# Nanobody mutants against a Lokiarchaeota arsR-type protein

The target is an HTH arsR-type domain-containing protein from Candidatus Lokiarchaeota archaeon.

Target sequence: MEESKKDKIRLIKKQFRKNTIYKFLQENMEIIANEDRFLILNLLNEKPCLLSDIEEALKKSQPSISHHLRILEKQNLIESNQKGKFKEYSISKQSFEKLLSIWNQWFHEIRLKDF

Starting nanobody, numbered sequentially: QVQLVESGGGLVQAGGSLRLSCAASGFTIDVSDSHWYRQAPGKEREWVAAIEFLEDSTHYADSVKGRFTISRDNAKNTVYLQMNSLKPEDTAVYYCNVEKPYFLKGVKNYWGQGTQVTVSS

Backbone model:
Amino acid sequence: MEESKKDKIRLIKKQFRKNTIYKFLQENMEIIANEDRFLILNLLNEKPCLLSDIEEALKKSQPSISHHLRILEKQNLIESNQKGKFKEYSISKQSFEKLLSIWNQWFHEIRLKDF
Amino acid sequence: QVQLVESGGGLVQAGGSLRLSCAASGFTIDVSDSHWYRQAPGKEREWVAAIEFLEDSTHYADSVKGRFTISRDNAKNTVYLQMNSLKPEDTAVYYCNVEKPYFLKGVKNYWGQGTQVTVSS
Repeated sequence: MEESKKDKIRLIKKQFRKNTIYKFLQENMEIIANEDRFLILNLLNEKPCLLSDIEEALKKSQPSISHHLRILEKQNLIESNQKGKFKEYSISKQSFEKLLSIWNQWFHEIRLKDF
Repeated sequence: QVQLVESGGGLVQAGGSLRLSCAASGFTIDVSDSHWYRQAPGKEREWVAAIEFLEDSTHYADSVKGRFTISRDNAKNTVYLQMNSLKPEDTAVYYCNVEKPYFLKGVKNYWGQGTQVTVSS
């Protein structure tokens, strides 16, 4: 594929995704708004945790917490690292920095709109 | 006033290096995709490099891969193109483009006026 044609194809794909920051923000806000997931994120913001640490803190069943961790990991809001037979979970700083940038832009656009 | 201003072009010998800058005013380059294009005399404008926000990725035309590096500094509101191992074939006017999505205004494209790069043999 010629360089000019590759460039055109990439631009077309971007047009189909032109509201991607809207979708990205909305999807992440929906995921974060769940009470259990919000609490999990706050725990992991303080330090990386094992599943058992999160169970103890939230006093919720392991299947319930594992469900939330899978949702958060699939959205790249948290990361996991295998420690022996256990997973250790931590906040994805890169993803939250990206969200902060998009959130600040959204808030700025709304705040500047008088109507 | 909204604008992009390229700088850092000039005359350089083959094998040399230049760093182009593209400074934005009136909008932020955060939450945007930035590109470099170039146009040699008598030729169509061609894409050179991209840095993409959501994907956290950089891309390059085959002709410059391994020699050029696109980057950005949000604090200085500036996009860069580091050009190493320059060849006479790199002689062109280089243009900066920033494609910025807005929630309420759609996608805006900003273009600079261009900066001349001349590579002598």

All structures and binding changes here are computational predictions, unconfirmed by measurement.

## Mutant 1

Problem: The nanobody's V107, in CDR3, has no steady target contact. Should V to Y at position 107 be avoided?

Solution: Not necessarily; it is predicted to be neutral. Y107 reaches target K18, apparently adding little. The starting design remains the parent sequence.

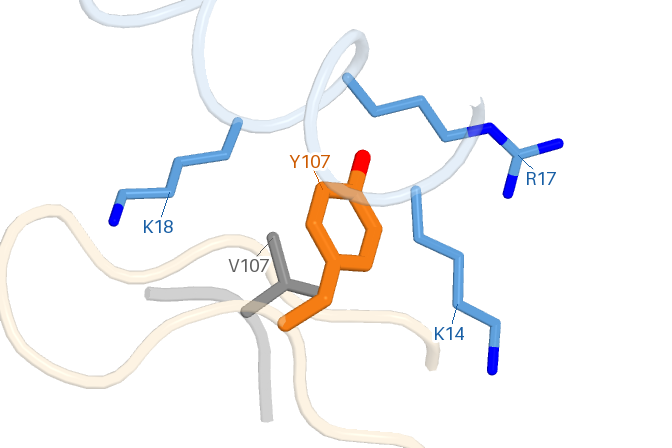
V to Y at position 107 near target K14, R17 and K18, with the old side chain gray, the new orange and target residues blue. Here and below, any dashes link polar atoms that lie close in one sampled model; the description keeps to bonds found in a majority of the models.

## Mutant 2

Problem: In CDR3, F103 rests against target I21, Y22, L25, I102 and W106, and both it and L104 contact target E109. With F to E at position 103 and L to R at position 104, would binding remain the same?

Solution: No, predicted binding falls sharply, and no reliable pose emerges. Burying a carboxylate among hydrophobic residues is probably costly, though either mutation could be responsible.

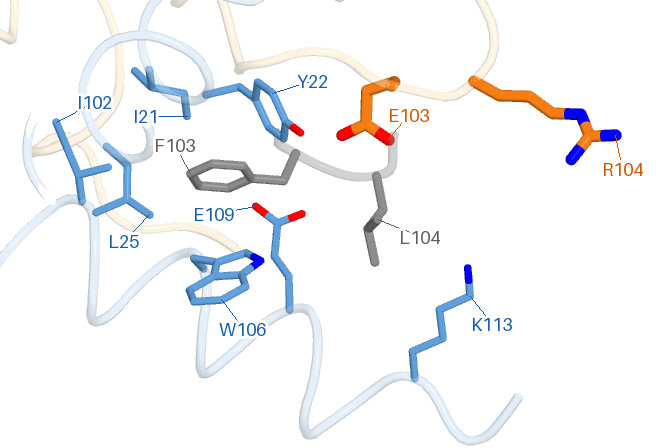
F to E at position 103 and L to R at position 104, overlaid on the earlier pose near target Y22, W106 and E109.

## Mutant 3

Problem: F53, in CDR2, lies against target K98, S101 and I102. How does binding shift, if at all, with F to D at position 53?

Solution: It shifts far downward in the prediction, leaving the pose uncertain. Despite the nearby lysine, a short acid probably cannot replace the ring's broad nonpolar surface.

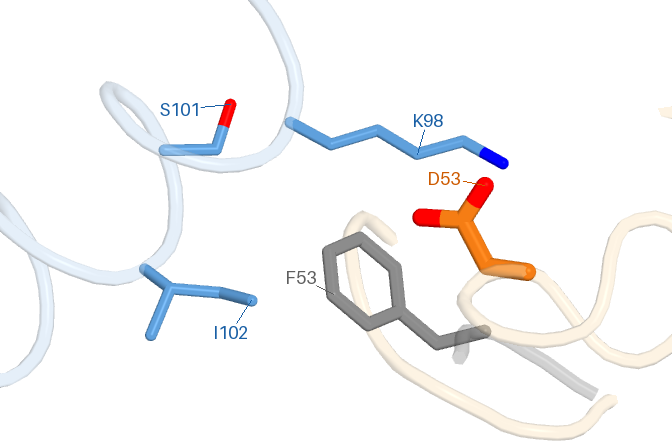
F to D at position 53 beside target K98, S101 and I102.

## Mutant 4

Problem: A50, in CDR2, makes no lasting target contact. Does A to L at position 50 improve complementarity?

Solution: No, predicted binding is about unchanged, and the parent sequence stays. L50 also fails to engage the target, which likely explains the indifference.

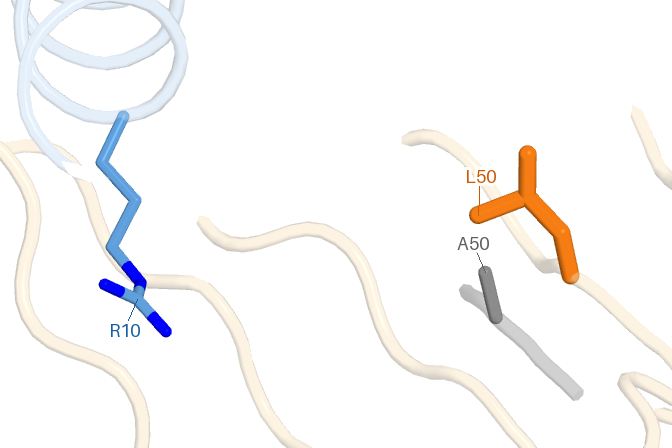
A to L at position 50, shown with target R10.

## Mutant 5

Problem: Y102, in CDR3, touches target E109, while F103 occupies the hydrophobic patch around target W106. Is binding better after Y to F at position 102 and F to L at position 103?

Solution: No, it is predicted to be worse, with no dependable pose. Leucine may cover the patch poorly, but losing the hydroxyl at 102 could also matter.

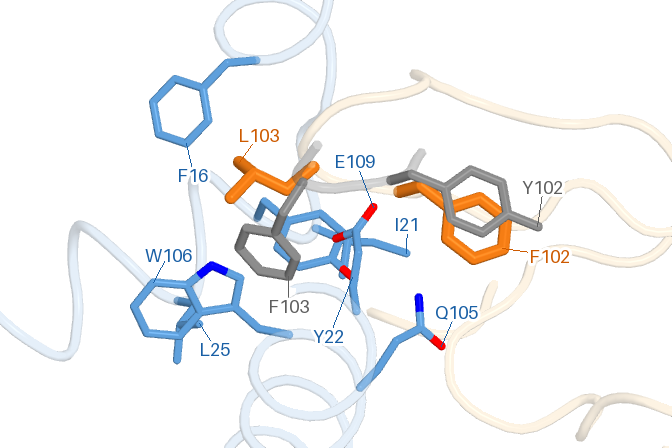
Y to F at position 102 and F to L at position 103 near target Y22, W106 and E109.

## Mutant 6

Problem: P101, in CDR3, touches target I21 and has a backbone hydrogen bond with target Q105. Should P to Y at position 101 be avoided?

Solution: No, it boosts predicted binding, and this mutant becomes the parent sequence. Y101 contacts target R17, K18 and I21 and forms a backbone hydrogen bond with target Y22. The pose shifts, pairing binder D33 with target R17 and binder E99 with target K14. The ring probably suits the long aliphatic stems of arginine and lysine.

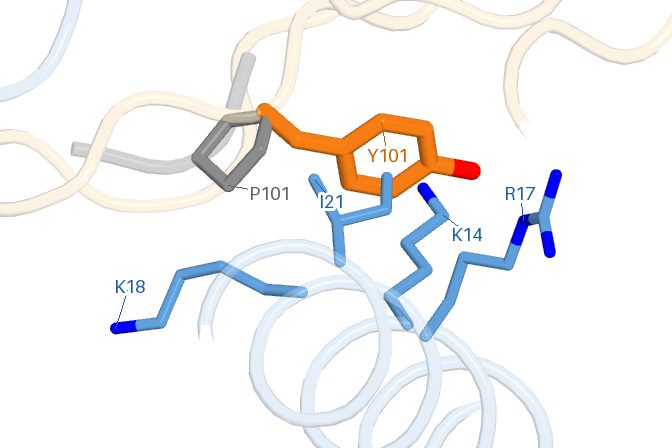
P to Y at position 101 beside target R17, K18 and I21.

## Mutant 7

Problem: D30, in CDR1, hydrogen-bonds to target S101. If D to Y at position 30 were the only difference from the parent sequence, would binding remain the same?

Solution: No, it is expected to decrease. Y30 still touches target S101 but loses the hydrogen bond, suggesting that a small polar group fits better.

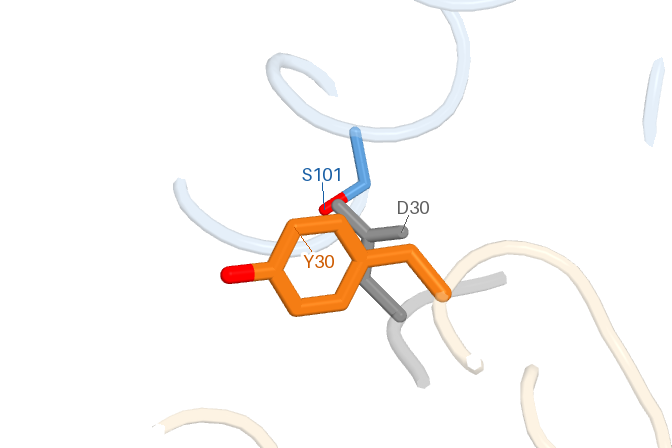
D to Y at position 30 beside target S101.

## Mutant 8

Problem: V31, in CDR1, nestles against target S101 and I102. Which way, if any, does V to A at position 31 shift binding?

Solution: Steeply downward, by prediction, and the model finds no convincing pose. Removing two methyl groups probably leaves a gap against target I102.

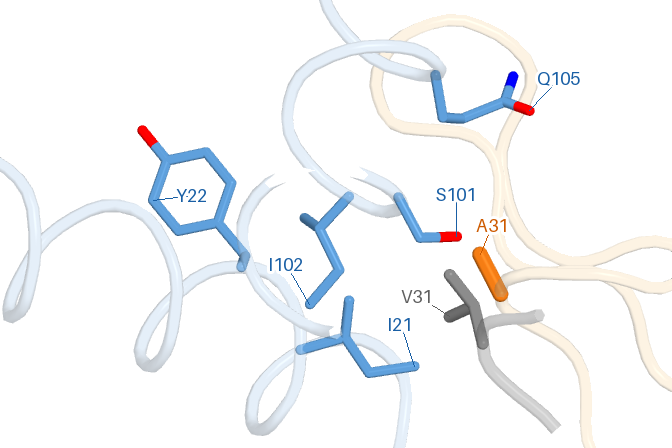
V to A at position 31 near target S101, I102 and Q105.

## Mutant 9

Problem: F103 now lies against target Y22 and W106, with backbone hydrogen bonds to target Y22 and E109. Does F to Y at position 103 improve complementarity?

Solution: Yes, predicted binding improves, giving a new parent sequence. Y103 keeps those contacts, reaches target I110 and adds a backbone hydrogen bond with target K18. A polar tip may help seat the ring.

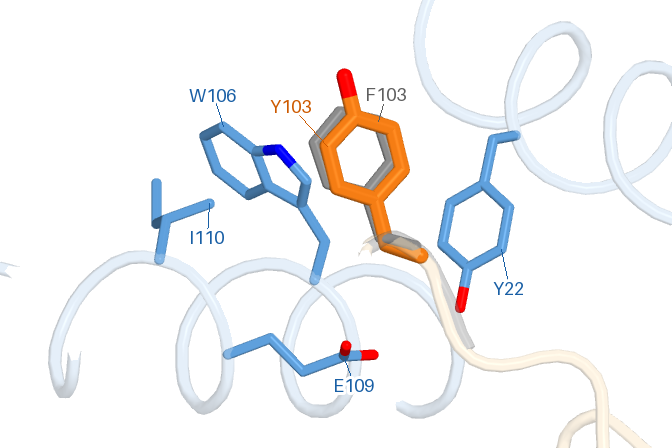
F to Y at position 103 among target Y22, W106, E109 and I110.

## Mutant 10

Problem: Y103 contacts target K18, Y22, W106, E109 and I110, while N109, also in CDR3, only grazes target K14. Is binding better after Y to R at position 103 and N to S at position 109, or not?

Solution: Not better; the prediction is about level, so the parent sequence stands. R103 holds target Y22, W106 and E109 but brings its positive charge near target K18. S109 still grazes target K14. Arginine's long stem and polar end may partly mimic tyrosine.

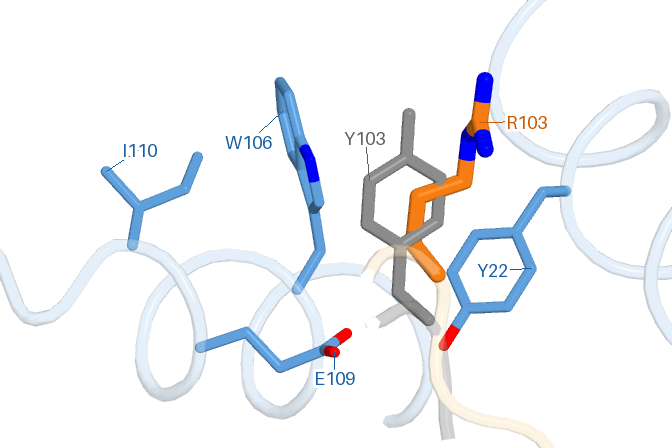
Y to R at position 103 among target Y22, W106, E109 and I110.

## Mutant 11

Problem: Y101 covers target R17, K18 and I21, and Y103 bridges target K18 and W106. Should Y to H at position 101 together with Y to F at position 103 be avoided?

Solution: Yes, predicted binding drops heavily. The pose moves, H101 touches only target I21, and binder D33 loses target R17. F103 gains hydrophobic contacts but loses the bond with target K18. Both mutations plausibly contribute.

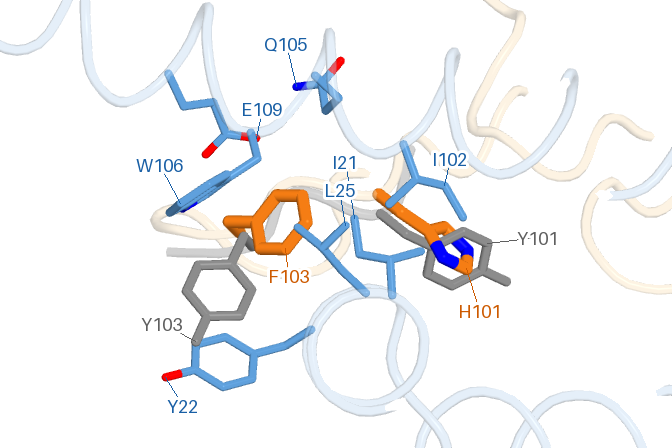
Y to H at position 101 and Y to F at position 103 near target I21, Y22 and W106, with the old binder overlaid on the new pose.

## Mutant 12

Problem: Y101 spans target R17, K18 and I21. With Y to H at position 101 alone, would binding remain the same?

Solution: No, modelled binding decreases, though less than with the double mutation. H101 retains target I21 and Y22 but loses R17 and K18, and binder Y103 also lets go of target K18. The smaller ring seems to lack the reach.

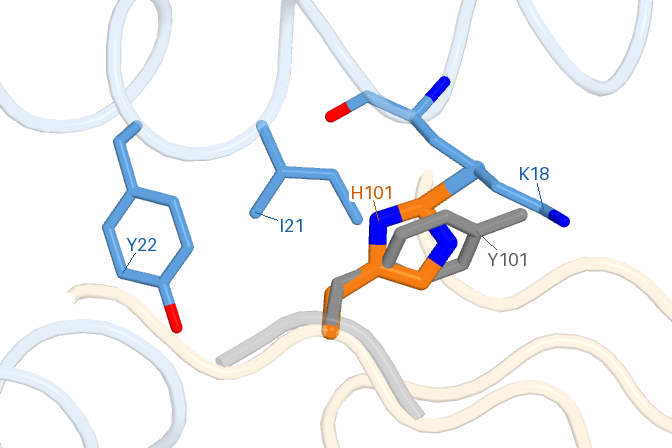
Y to H at position 101 near target K18, I21 and Y22, with the old binder overlaid on the new pose.

## Mutant 13

Problem: F53 covers target K98, S101 and I102, and E99, in CDR3, forms a salt bridge with target K14. How does binding shift with F to W at position 53 and E to S at position 99?

Solution: It is predicted to shift upward, and both mutations join the parent sequence. W53 keeps its neighbors and adds a backbone hydrogen bond with target K98, as binder L54 loses one. S99 hydrogen-bonds to target K14, and framework E44 pairs with target K6. The larger ring may pack better, but neither mutation can be credited separately.

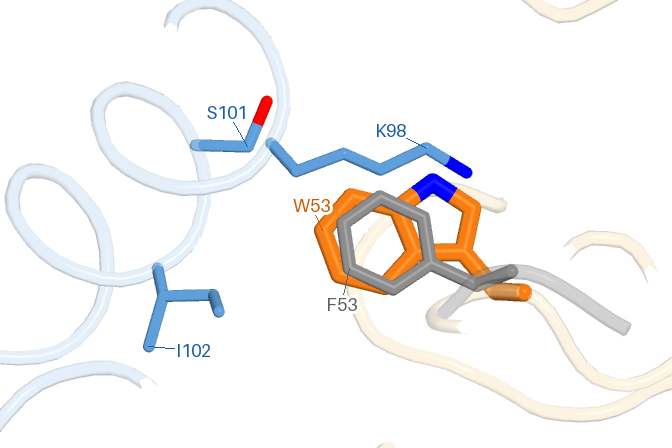
F to W at position 53 against target K98, S101 and I102.

## Mutant 14

Problem: K108, in CDR3, has no stable contact with the target. Does K to L at position 108 improve complementarity?

Solution: No, computed binding stays about the same, so the mutation is not kept. L108 also remains out of contact, presumably making its chemistry unimportant here.

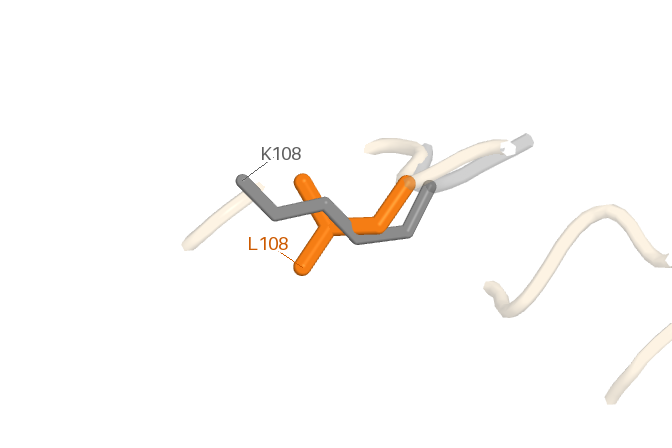
K to L at position 108, with no target residue close enough to draw.

## Mutant 15

Problem: V31 touches target S101, I102 and Q105. Is binding better after V to T at position 31?

Solution: No, it is predicted to be far worse, without a trustworthy pose. Threonine matches valine's shape but swaps a methyl for a hydroxyl. Taken with alanine, this suggests the site needs both bulk and nonpolar character.

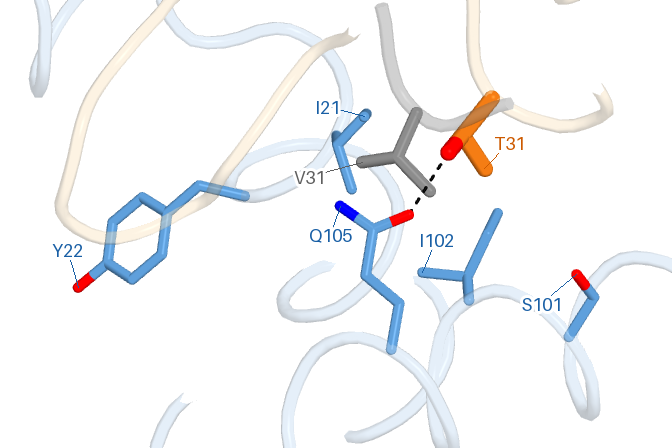
V to T at position 31 near target S101, I102 and Q105.

## Mutant 16

Problem: D56, in CDR2, hydrogen-bonds to target Q94 and forms a salt bridge with target K98. Should D to L at position 56 be avoided?

Solution: Not necessarily; the predicted effect is neutral, and the parent sequence stays. L56 leans on both residues, so nonpolar contact may offset the lost polar bonds.

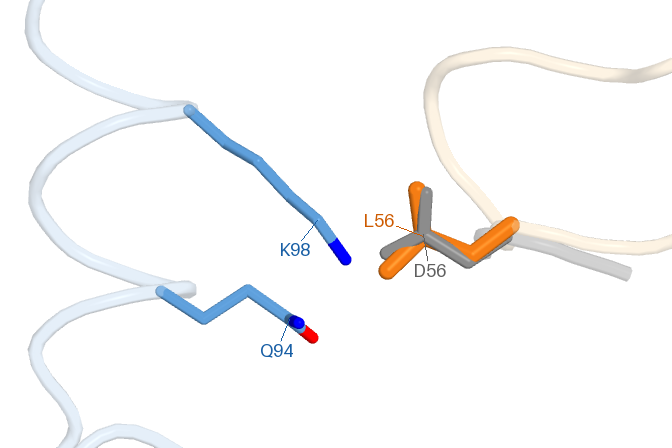
D to L at position 56 beside target Q94 and K98.

## Mutant 17

Problem: Y103 rests on target Y22 and W106, with backbone hydrogen bonds to target K18, Y22 and E109. If Y to F at position 103 were the only change, would binding remain the same?

Solution: No, predicted binding decreases greatly. F103 touches more residues, including target I21, L25 and I102, but loses the bond with target K18. The hydroxyl apparently matters more than the extra hydrophobic contact.

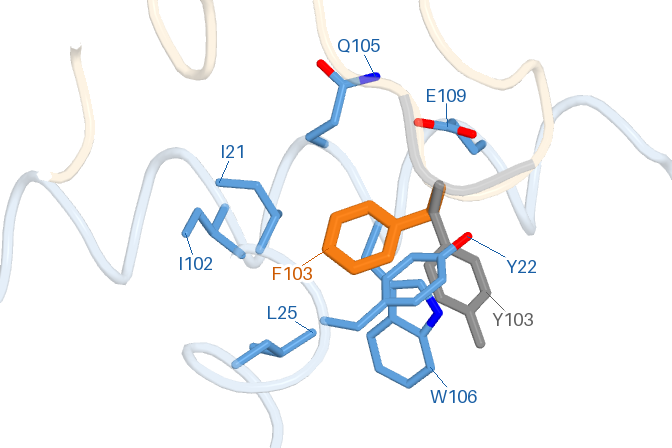
Y to F at position 103 among target I21, Y22, L25, I102 and W106.

## What the target wants

Mutant 13, carrying W53, S99, Y101 and Y103, is the best overall. Its predicted binding far exceeds the starting design's, with moderate confidence in the interface.

Final sequence: QVQLVESGGGLVQAGGSLRLSCAASGFTIDVSDSHWYRQAPGKEREWVAAIEWLEDSTHYADSVKGRFTISRDNAKNTVYLQMNSLKPEDTAVYYCNVSKYYYLKGVKNYWGQGTQVTVSS

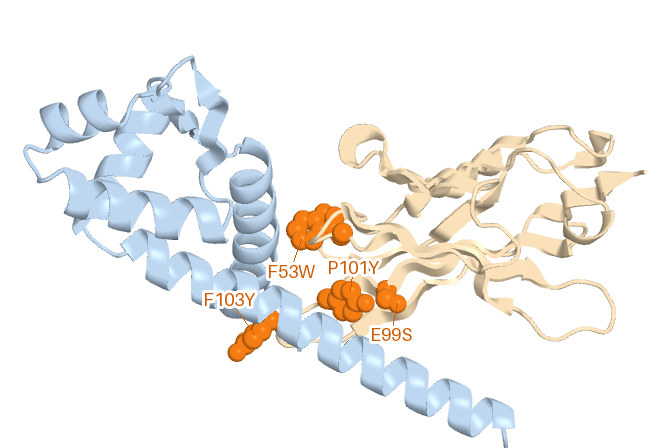
The final complex, with the target pale blue, the binder pale orange and the side chains changed from the start as orange spheres.

The predictions favor two anchors on the target's helices. In CDR3, tyrosine at 101 covers target R17, K18 and I21, while a long, polar-tipped side chain at 103, preferably tyrosine, meets target Y22 and W106. Around target S101 and I102, they favor valine at binder position 31 and a large aromatic at 53, with aspartate at 30 alongside.

Binder positions 50, 56, 107 and 108 tolerate the substitutions tried. The predictions argue against shrinking 31 or making it polar, and against tyrosine at 30, aspartate at 53, histidine at 101 or a return to phenylalanine at 103.